The starting design is a 74-residue minibinder with three helices, set against an outer membrane lipoprotein-sorting protein from a Vulcanimicrobiota bacterium.

Target: MSRSWTMLALVLAVELATAPQADVLNRMAAVNSDLHSFSATLRAHVTMKSFPFLSADLVGTYYYKEPDKTKVVFNSGVPLVASQFNKLYAHIESPSRWREVYNVTLLSDDGITSKFRLVPRKHGNVDRIEVAADDKAATVTSMRWEYGNGGYAEMINRYTRIGNDLVVESQKGHVEEPGYVADLNSTIDDYRINPSLPDSLFVDR

Starting design: MSEEERKIKKLKKETKDLIKQARKAGDIEGAKIAAVIAPLRLIYAKMGGESDEEIDAKKEAFKELQDAYKEMSK

Computed backbone of the complex, before any changes:
């Protein structure tokens, strides 16, 4: 009686132990496969915790175009004569490109959260990136950039679903560097999915 | 000149022009917002792995904008 249950449990444990767990990164790379572009409203509250202790509310439009083009254009409180200072370009590598840009190490996977370390293949300002991902949703929930000067930046994302797409609904950020400490809290809403966006929108001029 | 050198030159000029215009107009709020956006640009440039030269240019712009805001707000 007990031997048949023991043999069944052992077989199931072996099958579970050999189940493919290596594809969390592949699933993260495949998230939003039909999302080619979007526009959305970004509202950001910036609080500087270092001199000069400024805080500001920024409102703008967040643009995305695959595979990695992002731009924010802030439309309130920014002098019109300085177009470069109302625009924020971001280039955060998508998971599909991580193996090309970074040495990727899976640190842990407890079935709920996977943790990765990304080490840039080219030396630069970032020594490493620590990533947490939600195993079920295959989304990046947090990233922490460790800089060579001992500073860091951290970003925590919360997601919402629009149709089949998982998009960022809010971000909480923190920067800790010599001479600059700040918190960022932002919300992103009013998503327009797959609009026609010209490549010229994303050129830094 | 390379595209990188052109971007750096443009950033330096636009930073000086912004500060000049903000001082002339007494636009303290505009100077404040520019001083807040400049460090965000630096953070995202670092996250995106921009070159040391581009990062240094953004550090300089950040410092100049903060100094201008501080001077204007005295």
């Amino acid at each position: 009686m007990s031997r048949s249950w023991t043999m069944l449990a052992l077989v199931l444990a072996v099958e579970l132990a050999t189940a493919p767990q290596a594809d969390v990164l592949n699933r993260m790379a495949a998230v939003n496969s039909d999302l080619h572009s979007f526009s959305a409203t970004l509202r950001a509250h910036v609080t500087m915790k270092s001199f000069p202790f400024l805080s500001a509310d920024l409102v703008g439009t967040y643009y995305y175009k695959e595979p990695d083009k992002t731009k924010v254009v802030f439309n309130s409180g920014v002098p019109l004569v300085a177009s470069q200072f109302n625009k924020l370009y971001a280039h955060i590598e998508s998971p599909s490109r991580w193996r090309e840009v970074y040495n990727v190490t899976l640190l842990s996977d407890d079935g709920i959260t996977s943790k990765f370390r990304l080490v840039p293949r080219k030396h630069g300002n970032v020594d490493r990136i620590e990533v947490a991902a939600d195993d079920k949703a295959a989304t990046v929930t947090s990233m922490r950039w460790e800089y060579g000067n001992g500073g860091y930046a951290e970003m925590i994302n919360r997601y919402t679903r629009i149709g089949n797409d998982l998009v960022v609904e809010s971000q909480k950020g923190h920067v800790e560097e010599p001479g600059y400490v700040a918190d960022l809290n932002s919300t992103i809403d009013d998503y327009r999915i797959n609009p026609s966006l010209p490549d010229s929108l994303f050129v830094d001029r | 000149m390379s595209e990188e050198e052109r971007k750096i030159k443009k950033l330096k000029k636009e930073t000086k022009d912004l500060i000049k215009q903000a001082r002339k107009a007494g636009d303290i709020e505009g100077a404040k917002i520019a001083a807040v956006i400049a460090p965000l640009r630096l953070i995202y440039a670092k996250m995106g792995g921009e070159s040391d030269e581009e990062i240094d240019a953004k550090k300089e712009a950040f410092k100049e904008l903060q100094d201008a805001y501080k001077e204007m707000s005295k």

Helix 2 forms the middle of the interface, laying Ile33, Val36, Ile37 and Leu40 against a hydrophobic surface made mostly of target strands. Helices 1 and 3 flank it, and all three touch the target's Phe85. The structures and binding effects described here come from prediction rather than measurement.

## Round 1: positions 10, 46 and 52

The binder changes are lysine 10 to glutamate, lysine 46 to methionine and aspartate 52 to glutamine. The original residues respectively hydrogen-bond to the target's Arg205 backbone, pair with its Glu177 and hydrogen-bond to its Asn125. The variant is inferior to the start by the score. All three polar interactions disappear, which may explain the decline, though Met46 still touches target Tyr147 and Glu177.

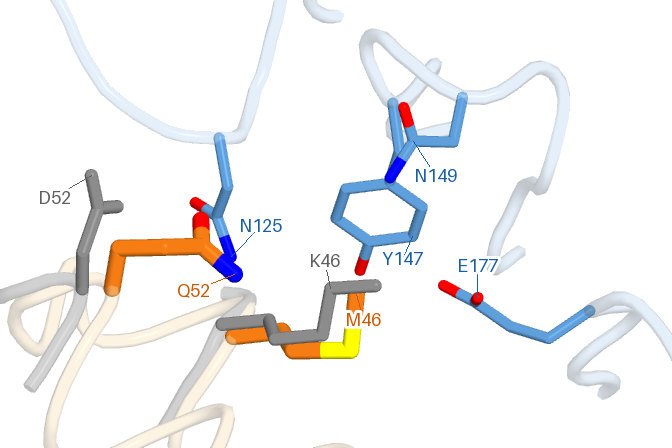
Lysine 46 to methionine and aspartate 52 to glutamine, old side chains gray and new orange, with target Asn125, Tyr147 and Glu177 in blue. These views use one predicted model apiece and draw its polar contacts as dashes; some don't hold up in repeat predictions, and the text doesn't count them.

## Round 2: positions 10, 48 and 69

Lysine 10 to glutamate now accompanies glycine 48 to phenylalanine and tyrosine 69 to arginine. On the target, Lys10 meets Arg205, Gly48 grazes His91 and Tyr69 rests against Leu54. By the score, the result is far inferior. The binder cannot be placed reliably, so no contacts point to a cause.

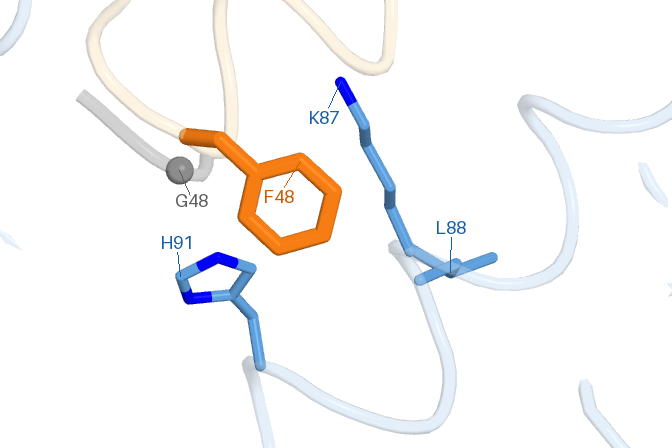
Glycine 48 to phenylalanine, with target Lys87, Leu88 and His91.

## Round 3: position 7

Changing lysine 7 to glutamine alters a residue with no consistent target contact. The score is essentially level, and the start remains the current lead. Gln7 hydrogen-bonds to the backbone of target Asp204, apparently to little benefit.

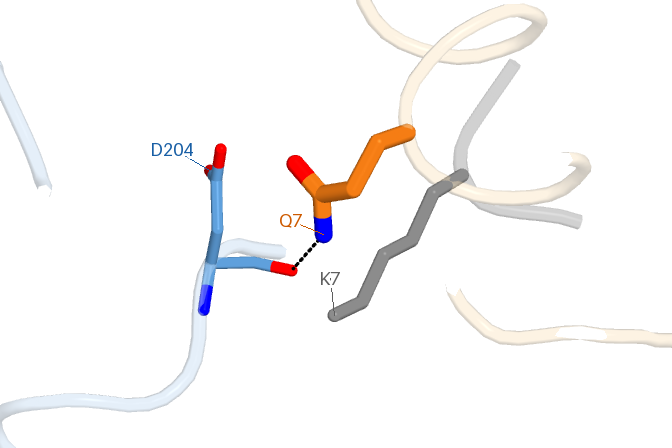
Lysine 7 to glutamine, with target Asp204.

## Round 4: position 33

Isoleucine 33 to phenylalanine enlarges a side chain touching target Leu58 and Val78. This design is inferior by the score. The ring additionally reaches target Pro79 and Ala82, while binder Gln66 leaves target Pro52. These contacts offer no clear explanation.

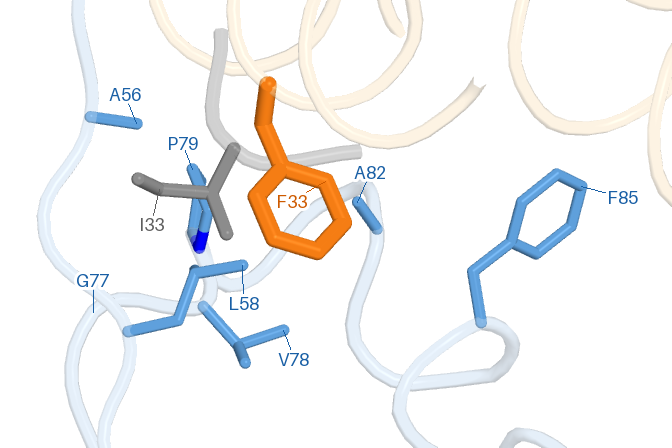
Isoleucine 33 to phenylalanine, among target Leu58, Val78, Pro79 and Ala82.

## Round 5: position 69

Tyrosine 69 to lysine replaces the ring lying against target Leu54. The change proves far inferior by the score. As with the Arg69 variant, no dependable placement emerges, suggesting that a flexible, charged chain cannot substitute for this aromatic surface.

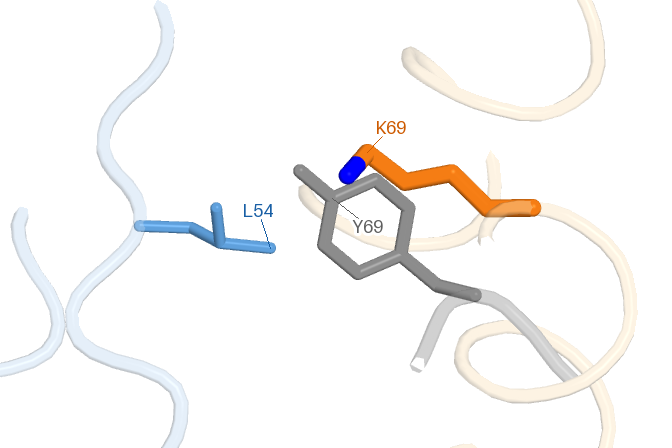
Tyrosine 69 to lysine, with target Leu54.

## Round 6: position 46

Lysine 46 to histidine replaces a residue that touches target Asn125 and Tyr147 and forms a salt bridge with Glu177. Far superior by the score, this becomes the current lead. The binder shifts, and His46 nestles against target Trp145, Tyr147 and Ala153, hydrogen-bonding to the tyrosine. Binder Leu42 and Ile43 gain contacts with target Val175 and Met155, though Tyr44 loses some packing. A compact polar ring plausibly suits these aromatic neighbours in the new orientation.

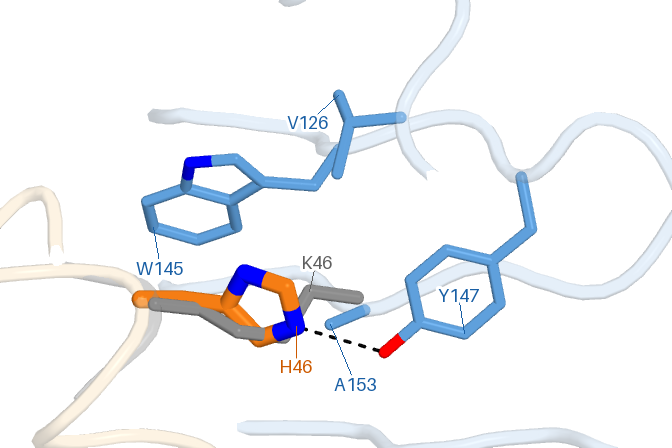
Lysine 46 to histidine, the old binder overlaid on the new pose, with target Trp145, Tyr147 and Ala153.

## Round 7: position 66

Glutamine 66 to glutamate adds charge to a residue now touching target Met48 and Tyr180. The variant is far inferior to the current lead by the score. Glu66 meets target Pro52 instead, and contacts around target Val78 to Ala82 rearrange. The cost of stripping water from a carboxylate may keep it out of the glutamine's largely nonpolar niche.

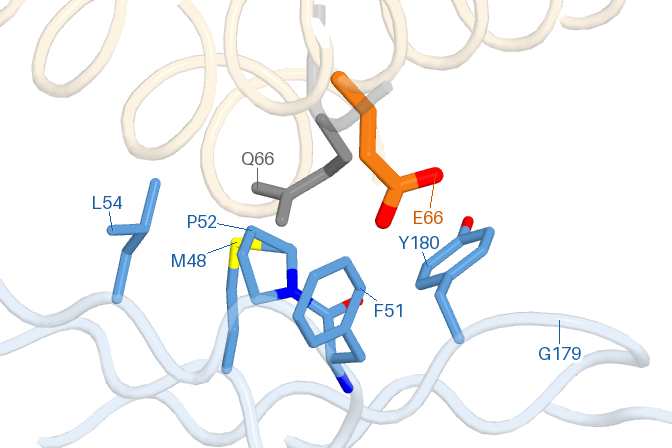
Glutamine 66 to glutamate, near target Met48, Pro52 and Tyr180.

## Round 8: position 36

Valine 36 to tyrosine alters a residue seated among target Val46, Leu54, Ala56 and Leu58. The score marks it as far inferior. Tyr36 touches target Ser55 but loses Val46 and Leu58, and binder Lys32 loses its hydrogen bond to the Ser55 backbone. The ring is probably too large for the valine's space.

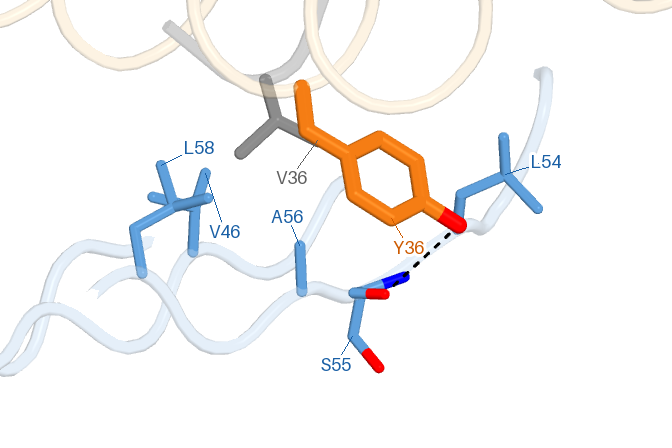
Valine 36 to tyrosine, with target Val46, Leu54, Ser55, Ala56 and Leu58.

## Round 9: position 33

Isoleucine 33 to valine trims a carbon from a side chain contacting target Leu58, Val78 and Pro79. The designs are comparable by the score, and the current lead stands. Val33 keeps target Val78 and Pro79, so its lost reach to Leu58 seems dispensable.

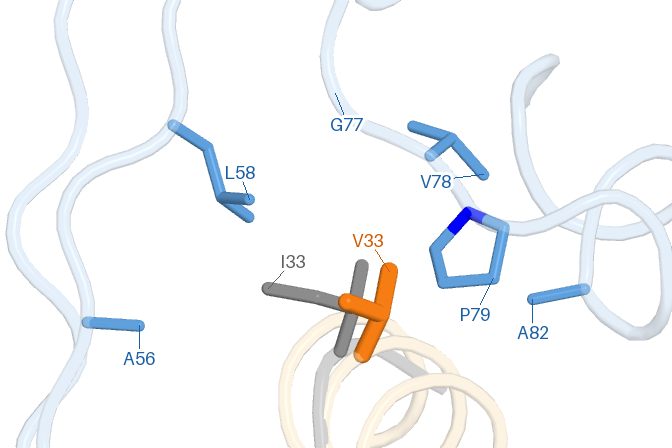
Isoleucine 33 to valine, beside target Leu58, Val78 and Pro79.

## Round 10: positions 33, 41 and 66

Isoleucine 33 to valine and glutamine 66 to glutamate return alongside arginine 41 to lysine. Arg41 lies against target Phe85 and Leu88. Together they are far inferior by the score. Lys41 keeps those partners and hydrogen-bonds to the backbone of target Lys87, Val33 makes only glancing contact, and Glu66 again meets target Pro52. Given round 7, the glutamate could account for the loss.

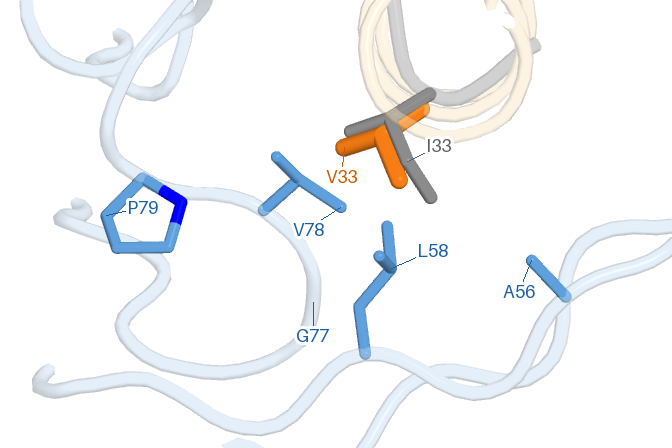
Isoleucine 33 to valine, with target Ala56, Leu58 and Val78.

## Round 11: positions 41, 46 and 66

Arginine 41 to lysine and glutamine 66 to glutamate join histidine 46 to lysine, which removes the ring beside target Trp145, Tyr147 and Ala153. This combination is also far inferior by the score. Lys46 regains its salt bridge with target Glu177, while Lys41 and Glu66 repeat their previous contacts. Glu66 is again suspect, and the effect of Lys41 remains unresolved.

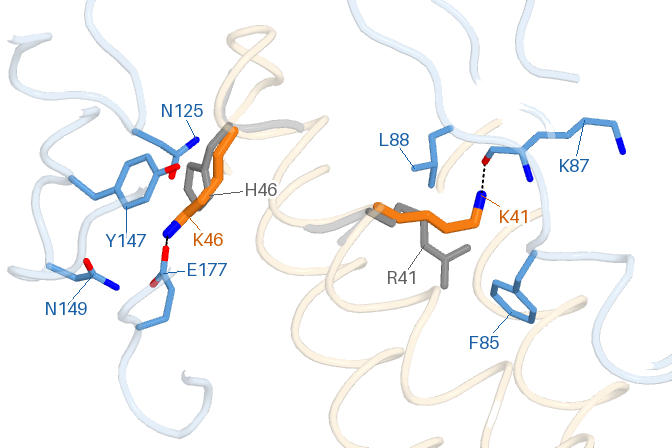
Histidine 46 to lysine and arginine 41 to lysine, the old binder overlaid on the new pose, with target Phe85, Lys87, Tyr147 and Glu177.

## Round 12: positions 21, 33 and 65

The changes are glutamine 21 to leucine, isoleucine 33 to leucine and leucine 65 to methionine. On the target, Gln21 touches Val81, Ile33 spans Leu58, Val78 and Pro79, and Leu65 meets Phe85. By the score, the variant is far inferior. Leu21 and Met65 retain their partners, but Leu33 only skims the surface and binder Ile37 loses target Phe85. Helix 2 may sit less snugly, though no single change can be blamed.

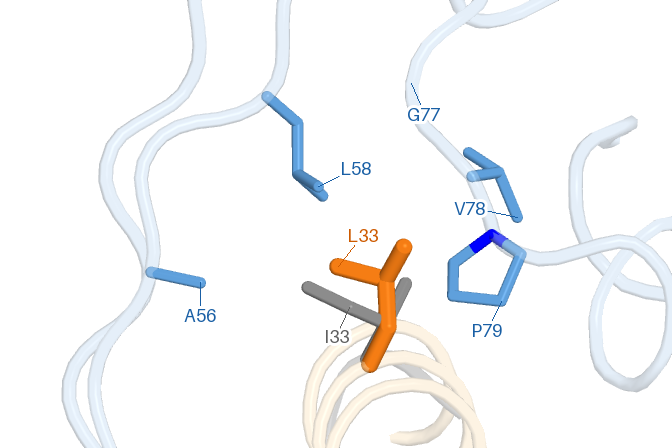
Isoleucine 33 to leucine, near target Ala56, Leu58 and Pro79.

## Round 13: positions 33, 39 and 46

Isoleucine 33 to valine and histidine 46 to lysine are combined with proline 39 to leucine. Pro39 touches target Ala182. The design is superior by the score, and all three changes pass into the current lead. Val33 contacts target Pro79, Leu39 meets target Tyr180, and Lys46 recovers target Glu177 and makes a backbone hydrogen bond with target Asn125. Leucine offers hydrophobic surface and the backbone hydrogen that proline lacks, which may steady helix 2, but its contribution is not isolated.

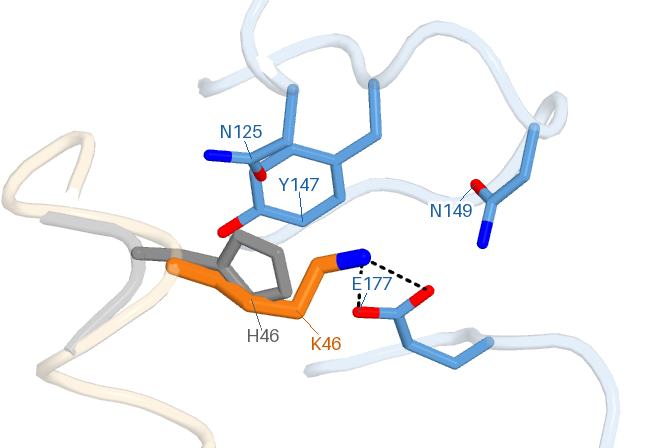
Histidine 46 to lysine, the old binder overlaid on the new pose, with target Asn125, Tyr147 and Glu177.

## Round 14: positions 10, 30 and 46

Lysine 10 to aspartate comes with glycine 30 to leucine and lysine 46 to histidine. The lysines form salt bridges with target Asp204 and Glu177 respectively, and Gly30 brushes target Pro79, Val81 and Ala82. The outcome is far inferior by the score. Asp10 pairs with target Arg205, Leu30 touches target Pro79, and His46 lies by target Val175, Glu177 and Tyr180, missing its earlier niche. Histidine's value may depend on its surroundings, although either companion change could be responsible.

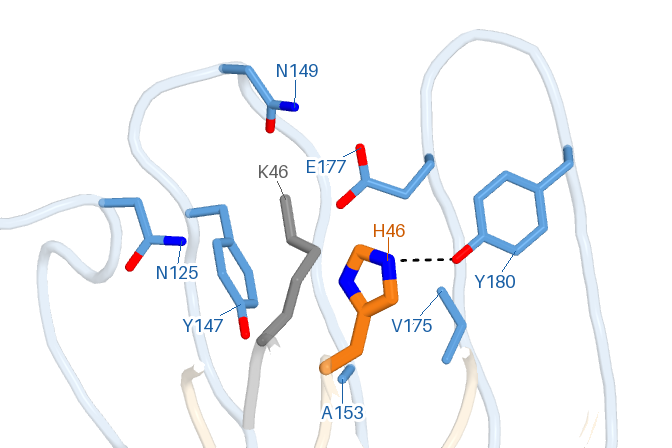
Lysine 46 to histidine, among target Tyr147, Val175, Glu177 and Tyr180.

## Round 15: position 55

Isoleucine 55 to glutamate alters a helix 3 residue resting against target Asn125. It is inferior by the score and is not kept. Glu55 scarcely reaches target Asn125 and Tyr147, so it probably gives up packing without gaining a polar partner.

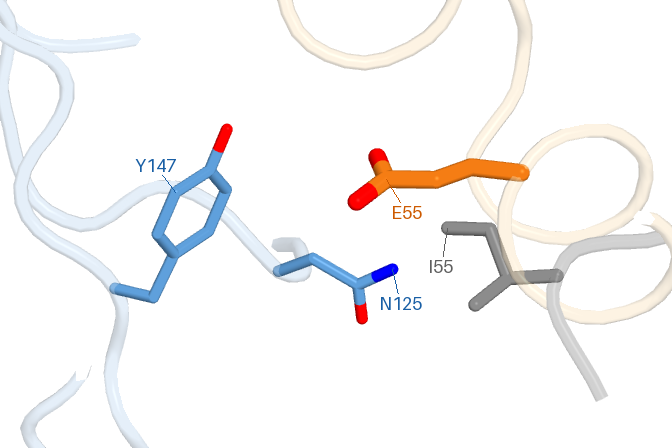
Isoleucine 55 to glutamate, with target Asn125 and Tyr147.

## What the predictions favor

The round 13 design is the best overall, far superior to the start by the score, with a confidently predicted interface. Because position 46 returns to lysine, it differs from the start only in Val33 and Leu39.

Final design: MSEEERKIKKLKKETKDLIKQARKAGDIEGAKVAAVIALLRLIYAKMGGESDEEIDAKKEAFKELQDAYKEMSK

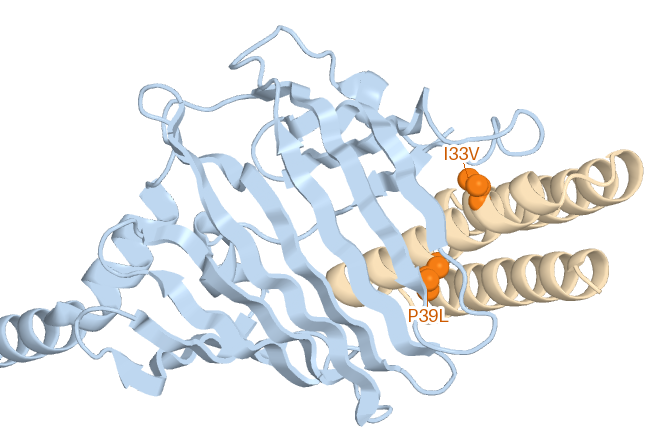
The final complex, target pale blue and binder pale orange, with side chains that differ from the start as orange spheres.

The predictions favor a closely fitted hydrophobic face on helix 2. Binder Val36, Ile37 and Leu40 cover the target surface around Val46 and Phe74, while binder Leu39, Leu42 and Ile43 gather at target Tyr180. Binder Leu18, Arg41 and Leu65 help enclose target Phe85. Position 36 appears to need a small hydrophobe, position 33 accepts isoleucine or valine, and position 69 favors its aromatic ring against target Leu54.

Polar contacts complete the fit. Position 46 can use histidine beside target Trp145 and Tyr147 or lysine paired with target Glu177, depending on the rest of the binder. Lys10 is worth retaining near target Asp204 and Arg205, though its acidic replacements appear only in combinations. The clearest features to avoid, according to the predictions, are bulky rings at 33 and 36, glutamate at 55 or 66, and a positive charge in place of Tyr69.